Student: The target is a secreted protein from the Colletotrichum orbiculare species complex: MRITTALSALSIVSGAFAGCFTSGEESHPTEANIYFHIWRGCQSWFRPDYKPFESRSICLFDRTGQRWDLVVTHEENQDNALVDRHCYYGLAEQAQCKFGGERRVGPFTFRADPQSGDCPEDVPGVQVVDASGEALAEFDEDVVTASSTEEAT

The starting minibinder is: MDVRDLDLSEIRDPEKFAELLREYGVVLVDRYEAESGSTWLYFRSRRDDDGYDEYFALFDADGRLQNFFAA

Structure prediction before any mutation:
């Protein structure tokens, strides 16, 4: 593709992405491993029982990087339980999108959206998680972008 | 032997990765393949207290390991 890809026409997202957004705040490398934090949310705040149409959110921020809005919304008119791995796959898939994404899978809609700015405070249904400085194991390939991302504590 | 000490930088194949981890008692439990071509692998290993440890791996569409962590 050439510099003419600036043809505004093609911010078209390939159909291979989940529910990827086509514009907005772009995801950036951060201090925190977003997939680790998605899993922790799926073991706690997002689990397990949802009332009809209940929505739960995590605002994850890393003060040296980026804020992520993670949202699970129950879309049906009965109680449902959310399985932890399904929560993880649903949110993690959206977090891979360049601008974040949103997709319904079964009775739940999963949204992961990189944002600028601070997390809101005292909002019902929203948990704020500060991931700054957390140590995480890293096993990425040995290229410059991957080998140094260990967030030592 | 701690699986986190393995040099995994040369692995380009989710199935070979899972086979390698199995040699260290880390067993593949679940696999999710996204429409984008990415693959998530979920593993468990037994602990001495009858519990288990959990691990997630993410491979991109080209088979490169993008993320691996102990949960």
């Amino acid at each position: 593709m050439r510099i003419t890809t600036a043809l505004s026409a093609l911010s078209i997202v390939s159909g291979a992405f989940a529910g990827c957004f086509t514009s907005g705040e772009e995801s950036h490398p951060t201090e925190a491993n977003i997939y680790f934090h998605i899993w922790r949310g799926c073991q706690s705040w997002f689990r397990p029982d949802y009332k009809p149409f209940e929505s739960r959110s995590i605002c994850l921020f890393d003060r040296t990087g980026q804020r992520w809005d993670l949202v699970v919304t129950h879309e049906e008119n009965q109680d449902n339980a959310l399985v932890d791995r399904h929560c993880y796959y649903g949110l993690a898939e959206q977090a891979q999108c360049k601008f974040g994404g949103e997709r319904r899978v079964g009775p739940f809609t999963f949204r992961a959206d990189p944002q600028s700015g601070d997390c809101p405070e005292d909002v019902p249904g929203v948990q704020v998680v500060d991931a700054s400085g957390e140590a995480l194991a890293e096993f990425d390939e040995d290229v410059v972008t991957a080998s140094s991302t260990e967030e030592a504590t | 032997m701690d699986v986190r000490d393995l040099d995994l930088s040369e692995i380009r194949d989710p199935e070979k990765f899972a086979e390698l981890l199995r040699e260290y008692g880390v067993v593949l439990v679940d696999r999710y393949e996204a429409e984008s071509g990415s693959t998530w692998l979920y593993f468990r290993s037994r602990r001495d207290d009858d519990g288990y440890d959990e691990y997630f791996a993410l491979f991109d569409a080209d088979g490169r390991l993008q993320n691996f962590f102990a949960a």

Where do they meet?

Tutor: The complexes are computed models, so every structure and outcome here is a prediction, not a measurement. The binder lays its sheet across target helices. Binder Trp40 rests on target Tyr88, Tyr89, Ala92, Glu93 and Gln96, while binder Phe56, Leu58 and Phe69 cover the target's aromatic patch of Tyr35, Phe36, Trp39 and Tyr88. Among the polar links, binder Asp30 pairs with target Arg85, and binder Tyr32 hydrogen-bonds to target Glu93.

Student: What does the binder swap p.Trp40Phe do?

Tutor: The mutant is superior by the score and becomes the parent sequence, the design that further swaps are made on and compared with. On strand 2, Phe40 keeps the packing against target Tyr88, Tyr89, Ala92 and Glu93, though not Gln96. The binder shifts, and its Tyr32 loses the hydrogen bond to target Glu93. Perhaps the smaller aromatic ring sits more comfortably against this helix.

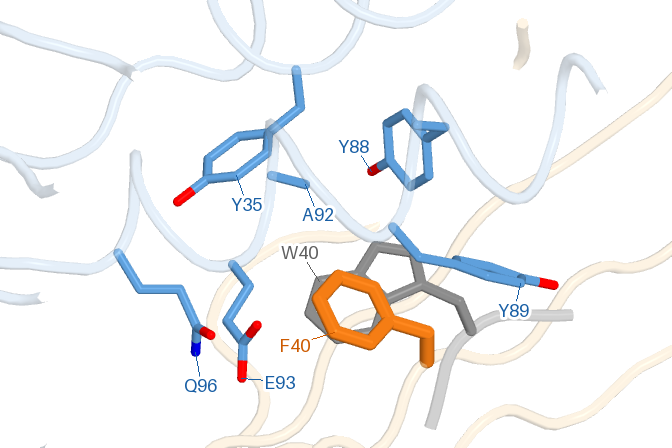
The p.Trp40Phe swap, with the old side chain gray, the new one orange, and target Tyr35, Tyr88, Tyr89, Ala92, Glu93 and Gln96 blue. Only one of the repeated predictions is pictured each time, with dashes for its possible hydrogen bonds; some don't hold up in repeat predictions, and the text doesn't count them.

Student: And p.Glu10Asp?

Tutor: It scores about the same, so the parent sequence stays. The pose moves, but neither the longer nor the shorter acid in this loop has a lasting contact with the target.

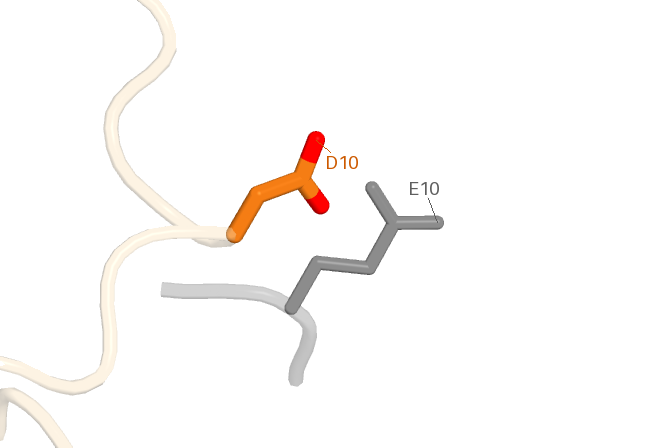
The p.Glu10Asp swap, with the old binder overlaid on the new pose.

Student: What about p.Phe17Asn?

Tutor: The score is essentially unchanged, and the swap is dropped. An aromatic ring on helix 1 becomes a small amide, and neither engages the target.

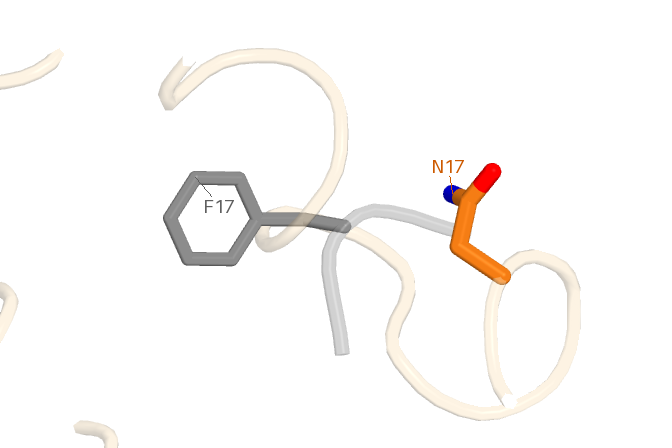
The p.Phe17Asn swap, with no target residue near enough to draw.

Student: How does p.Arg12Asp/p.Ala18Leu/p.Phe56Leu/p.Ala70Arg fare?

Tutor: It is about level with the parent sequence, which is retained. Binder positions 12, in a loop, and 18, on helix 1, stay off the interface. On strand 3, Leu56 meets target Trp39 and Tyr88 as phenylalanine does, suggesting that a nonaromatic hydrophobe can serve there. On strand 4, Arg70 only grazes target Phe36, and binder Phe68 loses its contact with target Phe139. Opposing effects could be cancelling.

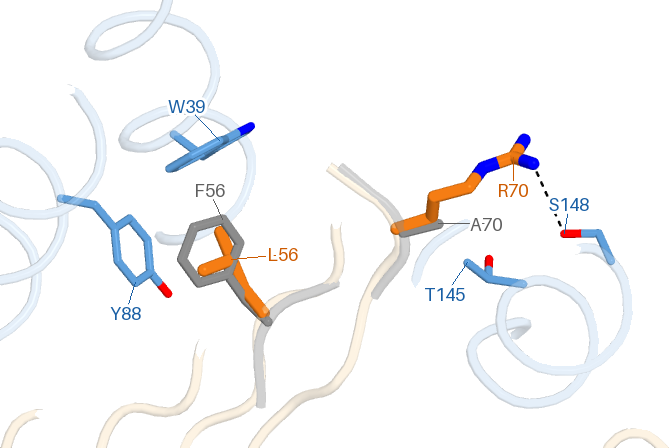
The p.Phe56Leu/p.Ala70Arg swaps with target Trp39, Tyr88, Thr145 and Ser148.

Student: What happens with p.Lys16Leu?

Tutor: The score hardly moves, and Lys16 stays. The swap removes a charge from helix 1, where neither side chain makes steady contact with the target.

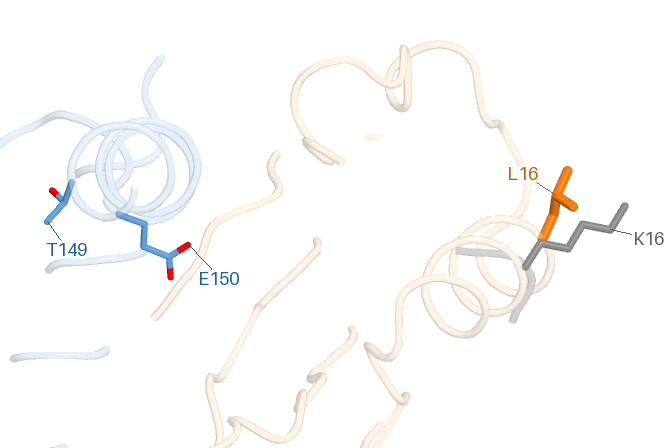
The p.Lys16Leu swap with target Thr149 and Glu150.

Student: And p.Phe40Leu?

Tutor: That mutant is far inferior by the score and is discarded. Phe40 lies against target Tyr88, Tyr89, Ala92 and Glu93, whereas the leucine mutant cannot be placed reliably, so its contacts are unknown. Hydrophobicity alone seems insufficient here, and a broad, flat ring may fit better beside the target's tyrosines.

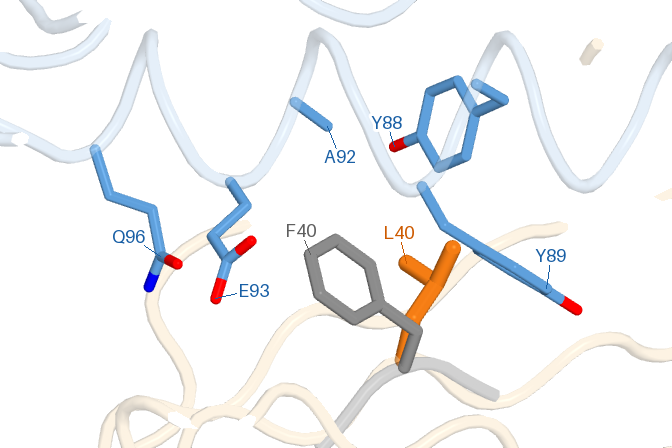
The p.Phe40Leu swap laid onto the earlier pose, with target Tyr88, Tyr89, Ala92, Glu93 and Gln96.

Student: What comes of p.Pro14Leu?

Tutor: By the score it is superior, so Leu14 joins Phe40 in the parent sequence. Neither proline nor leucine holds a target contact from this spot on helix 1. The pose changes, however, and binder Tyr32 now packs against target Glu93 and regains its hydrogen bond to it. Any benefit is presumably indirect, perhaps through freeing the backbone from proline's ring.

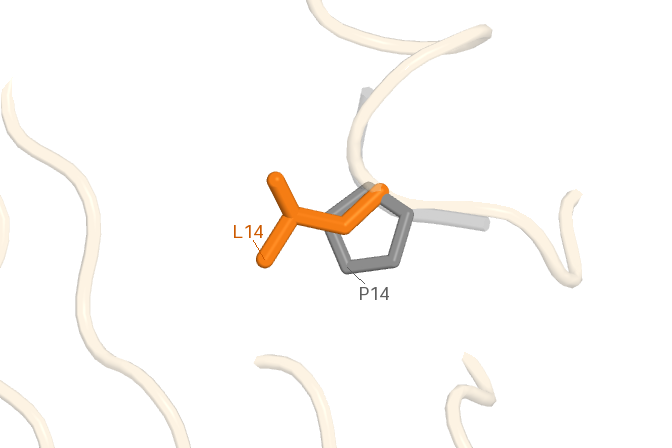
The p.Pro14Leu swap, with the old binder overlaid on the new pose.

Student: How about p.Asp7Glu/p.Glu54Lys/p.Leu65Asp/p.Gln66Arg?

Tutor: The score rates it far inferior, and none of it is kept. On strand 3, Lys54 gains a salt bridge to target Asp84, where glutamate only brushes target Trp39. But Asp65 gives up the loop leucine's packing against target Ala146, and Glu7 and Arg66 find no steady partner. In the shifted pose, binder Tyr32 loses a hydrogen bond to target Arg103, and binder Glu35 approaches the like-charged target Glu93. No single swap can be blamed, but a new salt bridge evidently guarantees nothing.

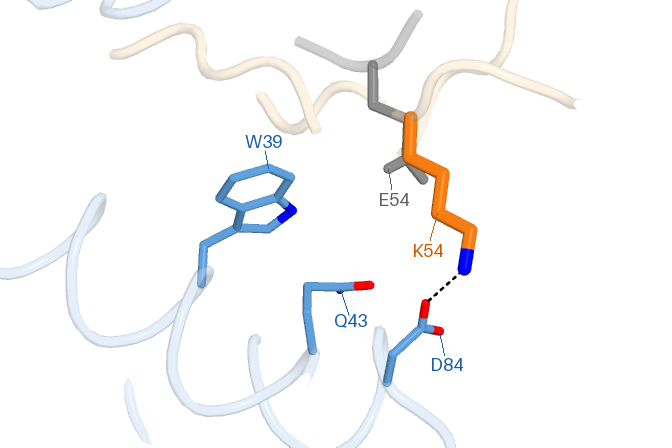
The p.Glu54Lys swap with target Trp39, Gln43 and Asp84.

Student: What does p.Ser36Asn do?

Tutor: It roughly ties, leaving the parent sequence as it is. Either loop residue just skims target Gln96. Binder Tyr32 loses its packing and hydrogen bond with target Glu93 at no clear cost, which cautions against crediting those contacts for the gain with Leu14.

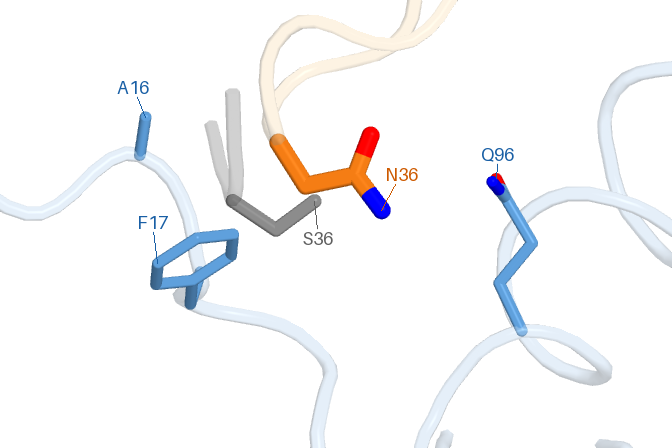
The p.Ser36Asn swap with target Ala16, Phe17 and Gln96.

Student: And p.Tyr32Thr?

Tutor: It is inferior by the score, by a wide margin, so Tyr32 stays. From strand 1, the tyrosine packs against target Tyr89 and Glu93 and hydrogen-bonds to target Glu93 and Arg103. Threonine retains only the Tyr89 contact. It also has a hydroxyl, but is probably too short to deliver it to those charged partners.

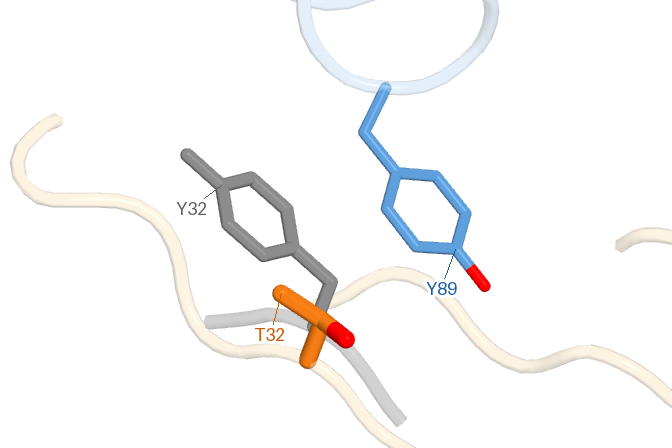
The p.Tyr32Thr swap with target Tyr89.

Student: Where does p.Leu8Tyr/p.Asn67Glu/p.Phe68Met/p.Ala70Arg land?

Tutor: This combination is inferior by the score and is set aside. On strand 4, Glu67 keeps asparagine's contacts with target Asn33 and Tyr35 and adds Thr145. Met68 makes a backbone hydrogen bond with target Val144, and Arg70 makes one with target Asp142, plus a salt bridge. Meanwhile, loop position 8 loses a faint contact with target Ala146, and binder Phe40 comes off target Glu93. With such mixed changes, the contacts don't settle the cause.

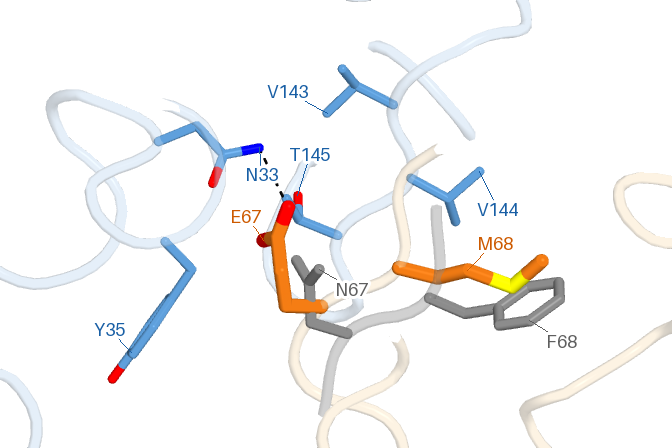
The p.Asn67Glu/p.Phe68Met swaps with target Asn33, Tyr35, Val143, Val144 and Thr145.

Student: What about p.Ser36His/p.Phe40Ser/p.Tyr42Asp/p.Ala70Ile?

Tutor: By the score it is far inferior, and the parent sequence stands. His36 gains contacts with target Glu93 and Gln96. On strand 2, Asp42 adds a salt bridge to target Arg85, against which tyrosine simply packs. Ile70 has no steady partner. Ser40, though, touches only target Tyr89, giving up Tyr88, Ala92, Glu93 and Gln96. Losing that ring is a plausible cause, consistent with the Leu40 mutant, although the serine isn't tested alone.

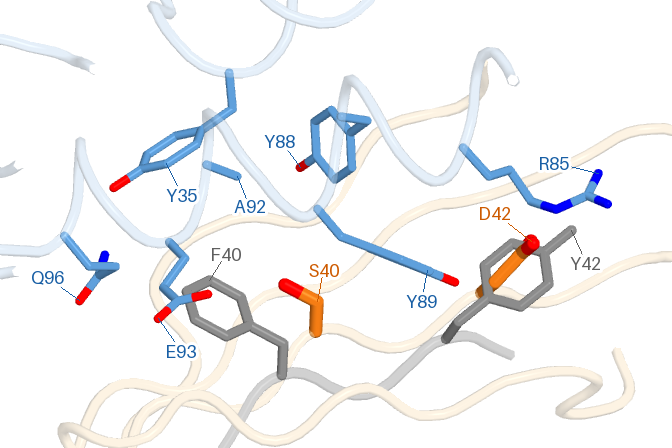
The p.Phe40Ser/p.Tyr42Asp swaps with target Tyr35, Arg85, Tyr88, Tyr89, Ala92, Glu93 and Gln96.

Student: How does p.Asp30Thr turn out?

Tutor: Far inferior by the score, so Asp30 remains. This strand 1 carboxylate forms a salt bridge with target Arg85 and both packs against and hydrogen-bonds to target Tyr89. With threonine, no trustworthy arrangement of the complex emerges. A neutral side chain cannot replace the charge pair, which may help anchor the sheet.

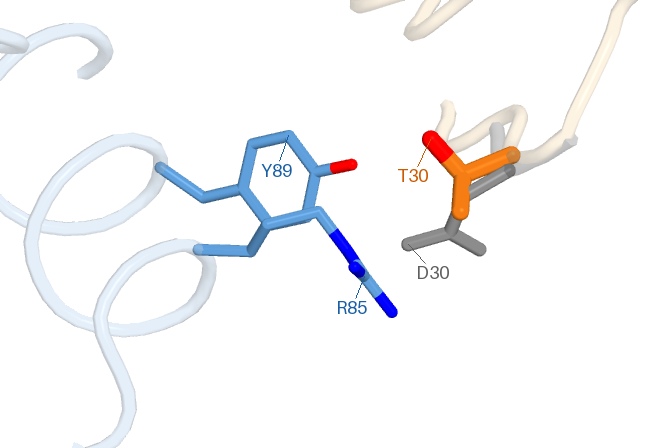
The p.Asp30Thr swap laid onto the earlier pose, with target Arg85 and Tyr89.

Student: And p.Asn67Asp?

Tutor: The mutant comes out inferior by the score and isn't adopted. Both side chains hydrogen-bond to target Asn33 and lean on target Tyr35, so the contacts don't explain it. A negative charge may be unwelcome here, which would also fit the mutant containing Glu67.

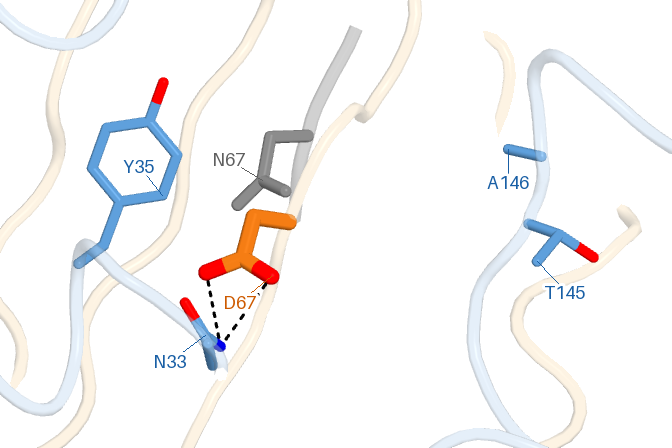
The p.Asn67Asp swap with target Asn33, Tyr35, Thr145 and Ala146.

Student: What happens with p.Ala34Val/p.Glu35Ala/p.Phe40Arg/p.Phe56Tyr?

Tutor: The score marks it as far inferior, and it is dropped. In the parent sequence, Ala34 on strand 1 rests on target Glu93, loop residue Glu35 makes only glancing contacts, and Phe40 and Phe56 cover target aromatics. The mutant's placement is too uncertain to read new contacts. Putting charged arginine in place of the Phe40 ring is a reasonable suspect, but the other swaps may contribute.

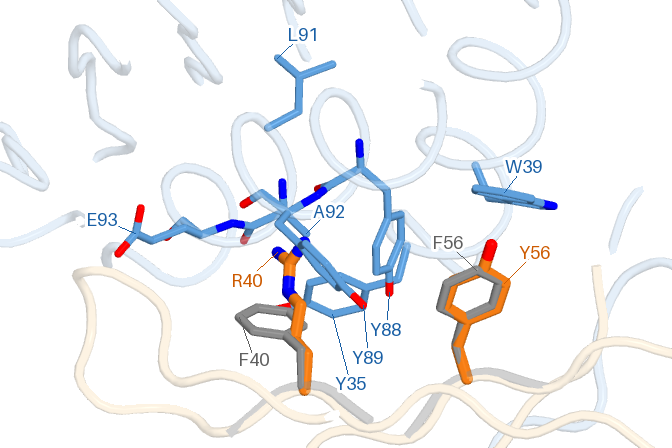
The p.Phe40Arg/p.Phe56Tyr swaps laid onto the earlier pose, with target residues including Tyr35, Trp39, Tyr88 and Tyr89.

Student: How about p.Arg4Leu/p.Ser36Asn/p.Arg46Glu/p.Ala70Gly?

Tutor: This mutant is superior by the score and becomes the parent sequence. Binder loop positions 4 and 46 have no steady target contact before or after, and Gly70, like alanine, merely grazes target Phe36. As the pose shifts, Asn36 forms a hydrogen bond to target Gln96, which serine scarcely reaches. That may help, but p.Ser36Asn alone makes no clear difference, so the credit goes to the combination.

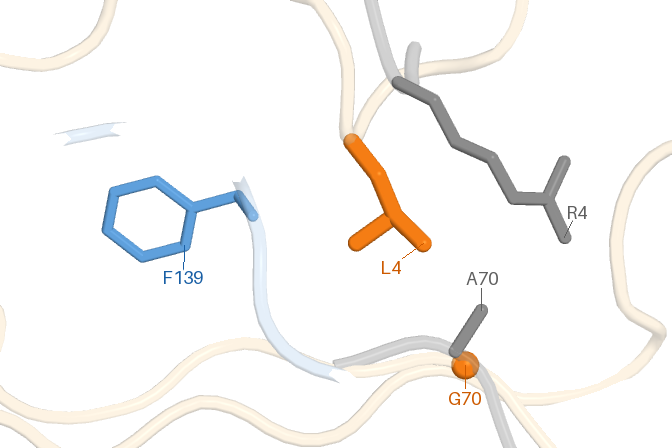
The p.Arg4Leu/p.Ala70Gly swaps with target Phe139.

Student: Which design is best overall?

Tutor: That one, which is far superior to the start by the score and has a confidently predicted interface. It carries p.Arg4Leu/p.Pro14Leu/p.Ser36Asn/p.Trp40Phe/p.Arg46Glu/p.Ala70Gly, and its sequence is: MDVLDLDLSEIRDLEKFAELLREYGVVLVDRYEAENGSTFLYFRSERDDDGYDEYFALFDADGRLQNFFGA

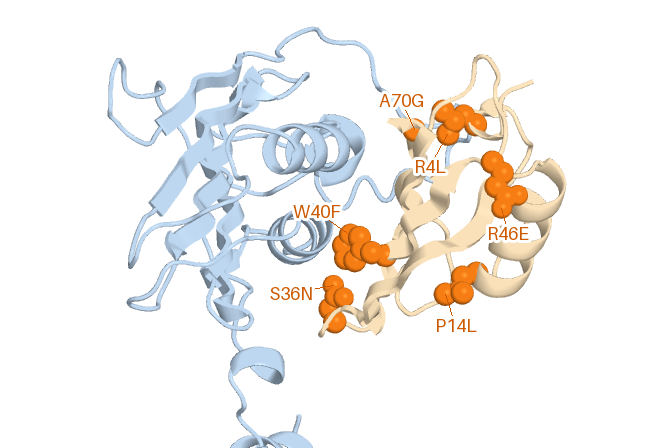
The whole final complex, with the target pale blue, the binder pale orange, and side chains that differ from the start as orange spheres.

Student: So what does this target want from a binder?

Tutor: The predictions favor an aromatic ring at binder position 40, phenylalanine over tryptophan, against target Tyr88, Tyr89 and Ala92. They also favor aspartate at 30 for target Arg85 and Tyr89, and tyrosine's reach at 32 for target Glu93 and Arg103. Neutral asparagine is preferred at 67, where it rests on target Tyr35 and, in the final model, hydrogen-bonds to target Glu138.

Hydrophobic binder residues 56, 58 and 69 cover the patch around target Tyr35 and Trp39, though 58 and 69 are never varied. Binder Asn36 and Ser38 offer hydrogen bonds to target Gln96, and positions outside the interface, such as 14, can matter too.

The predictions argue against leucine at 40, threonine at 30 or 32, and aspartate at 67. Serine or arginine at 40 and glutamate at 67 also look unfavorable, though they appear only in combinations. Above all, the models favor preserving the central ring and its polar neighbors over adding salt bridges around them.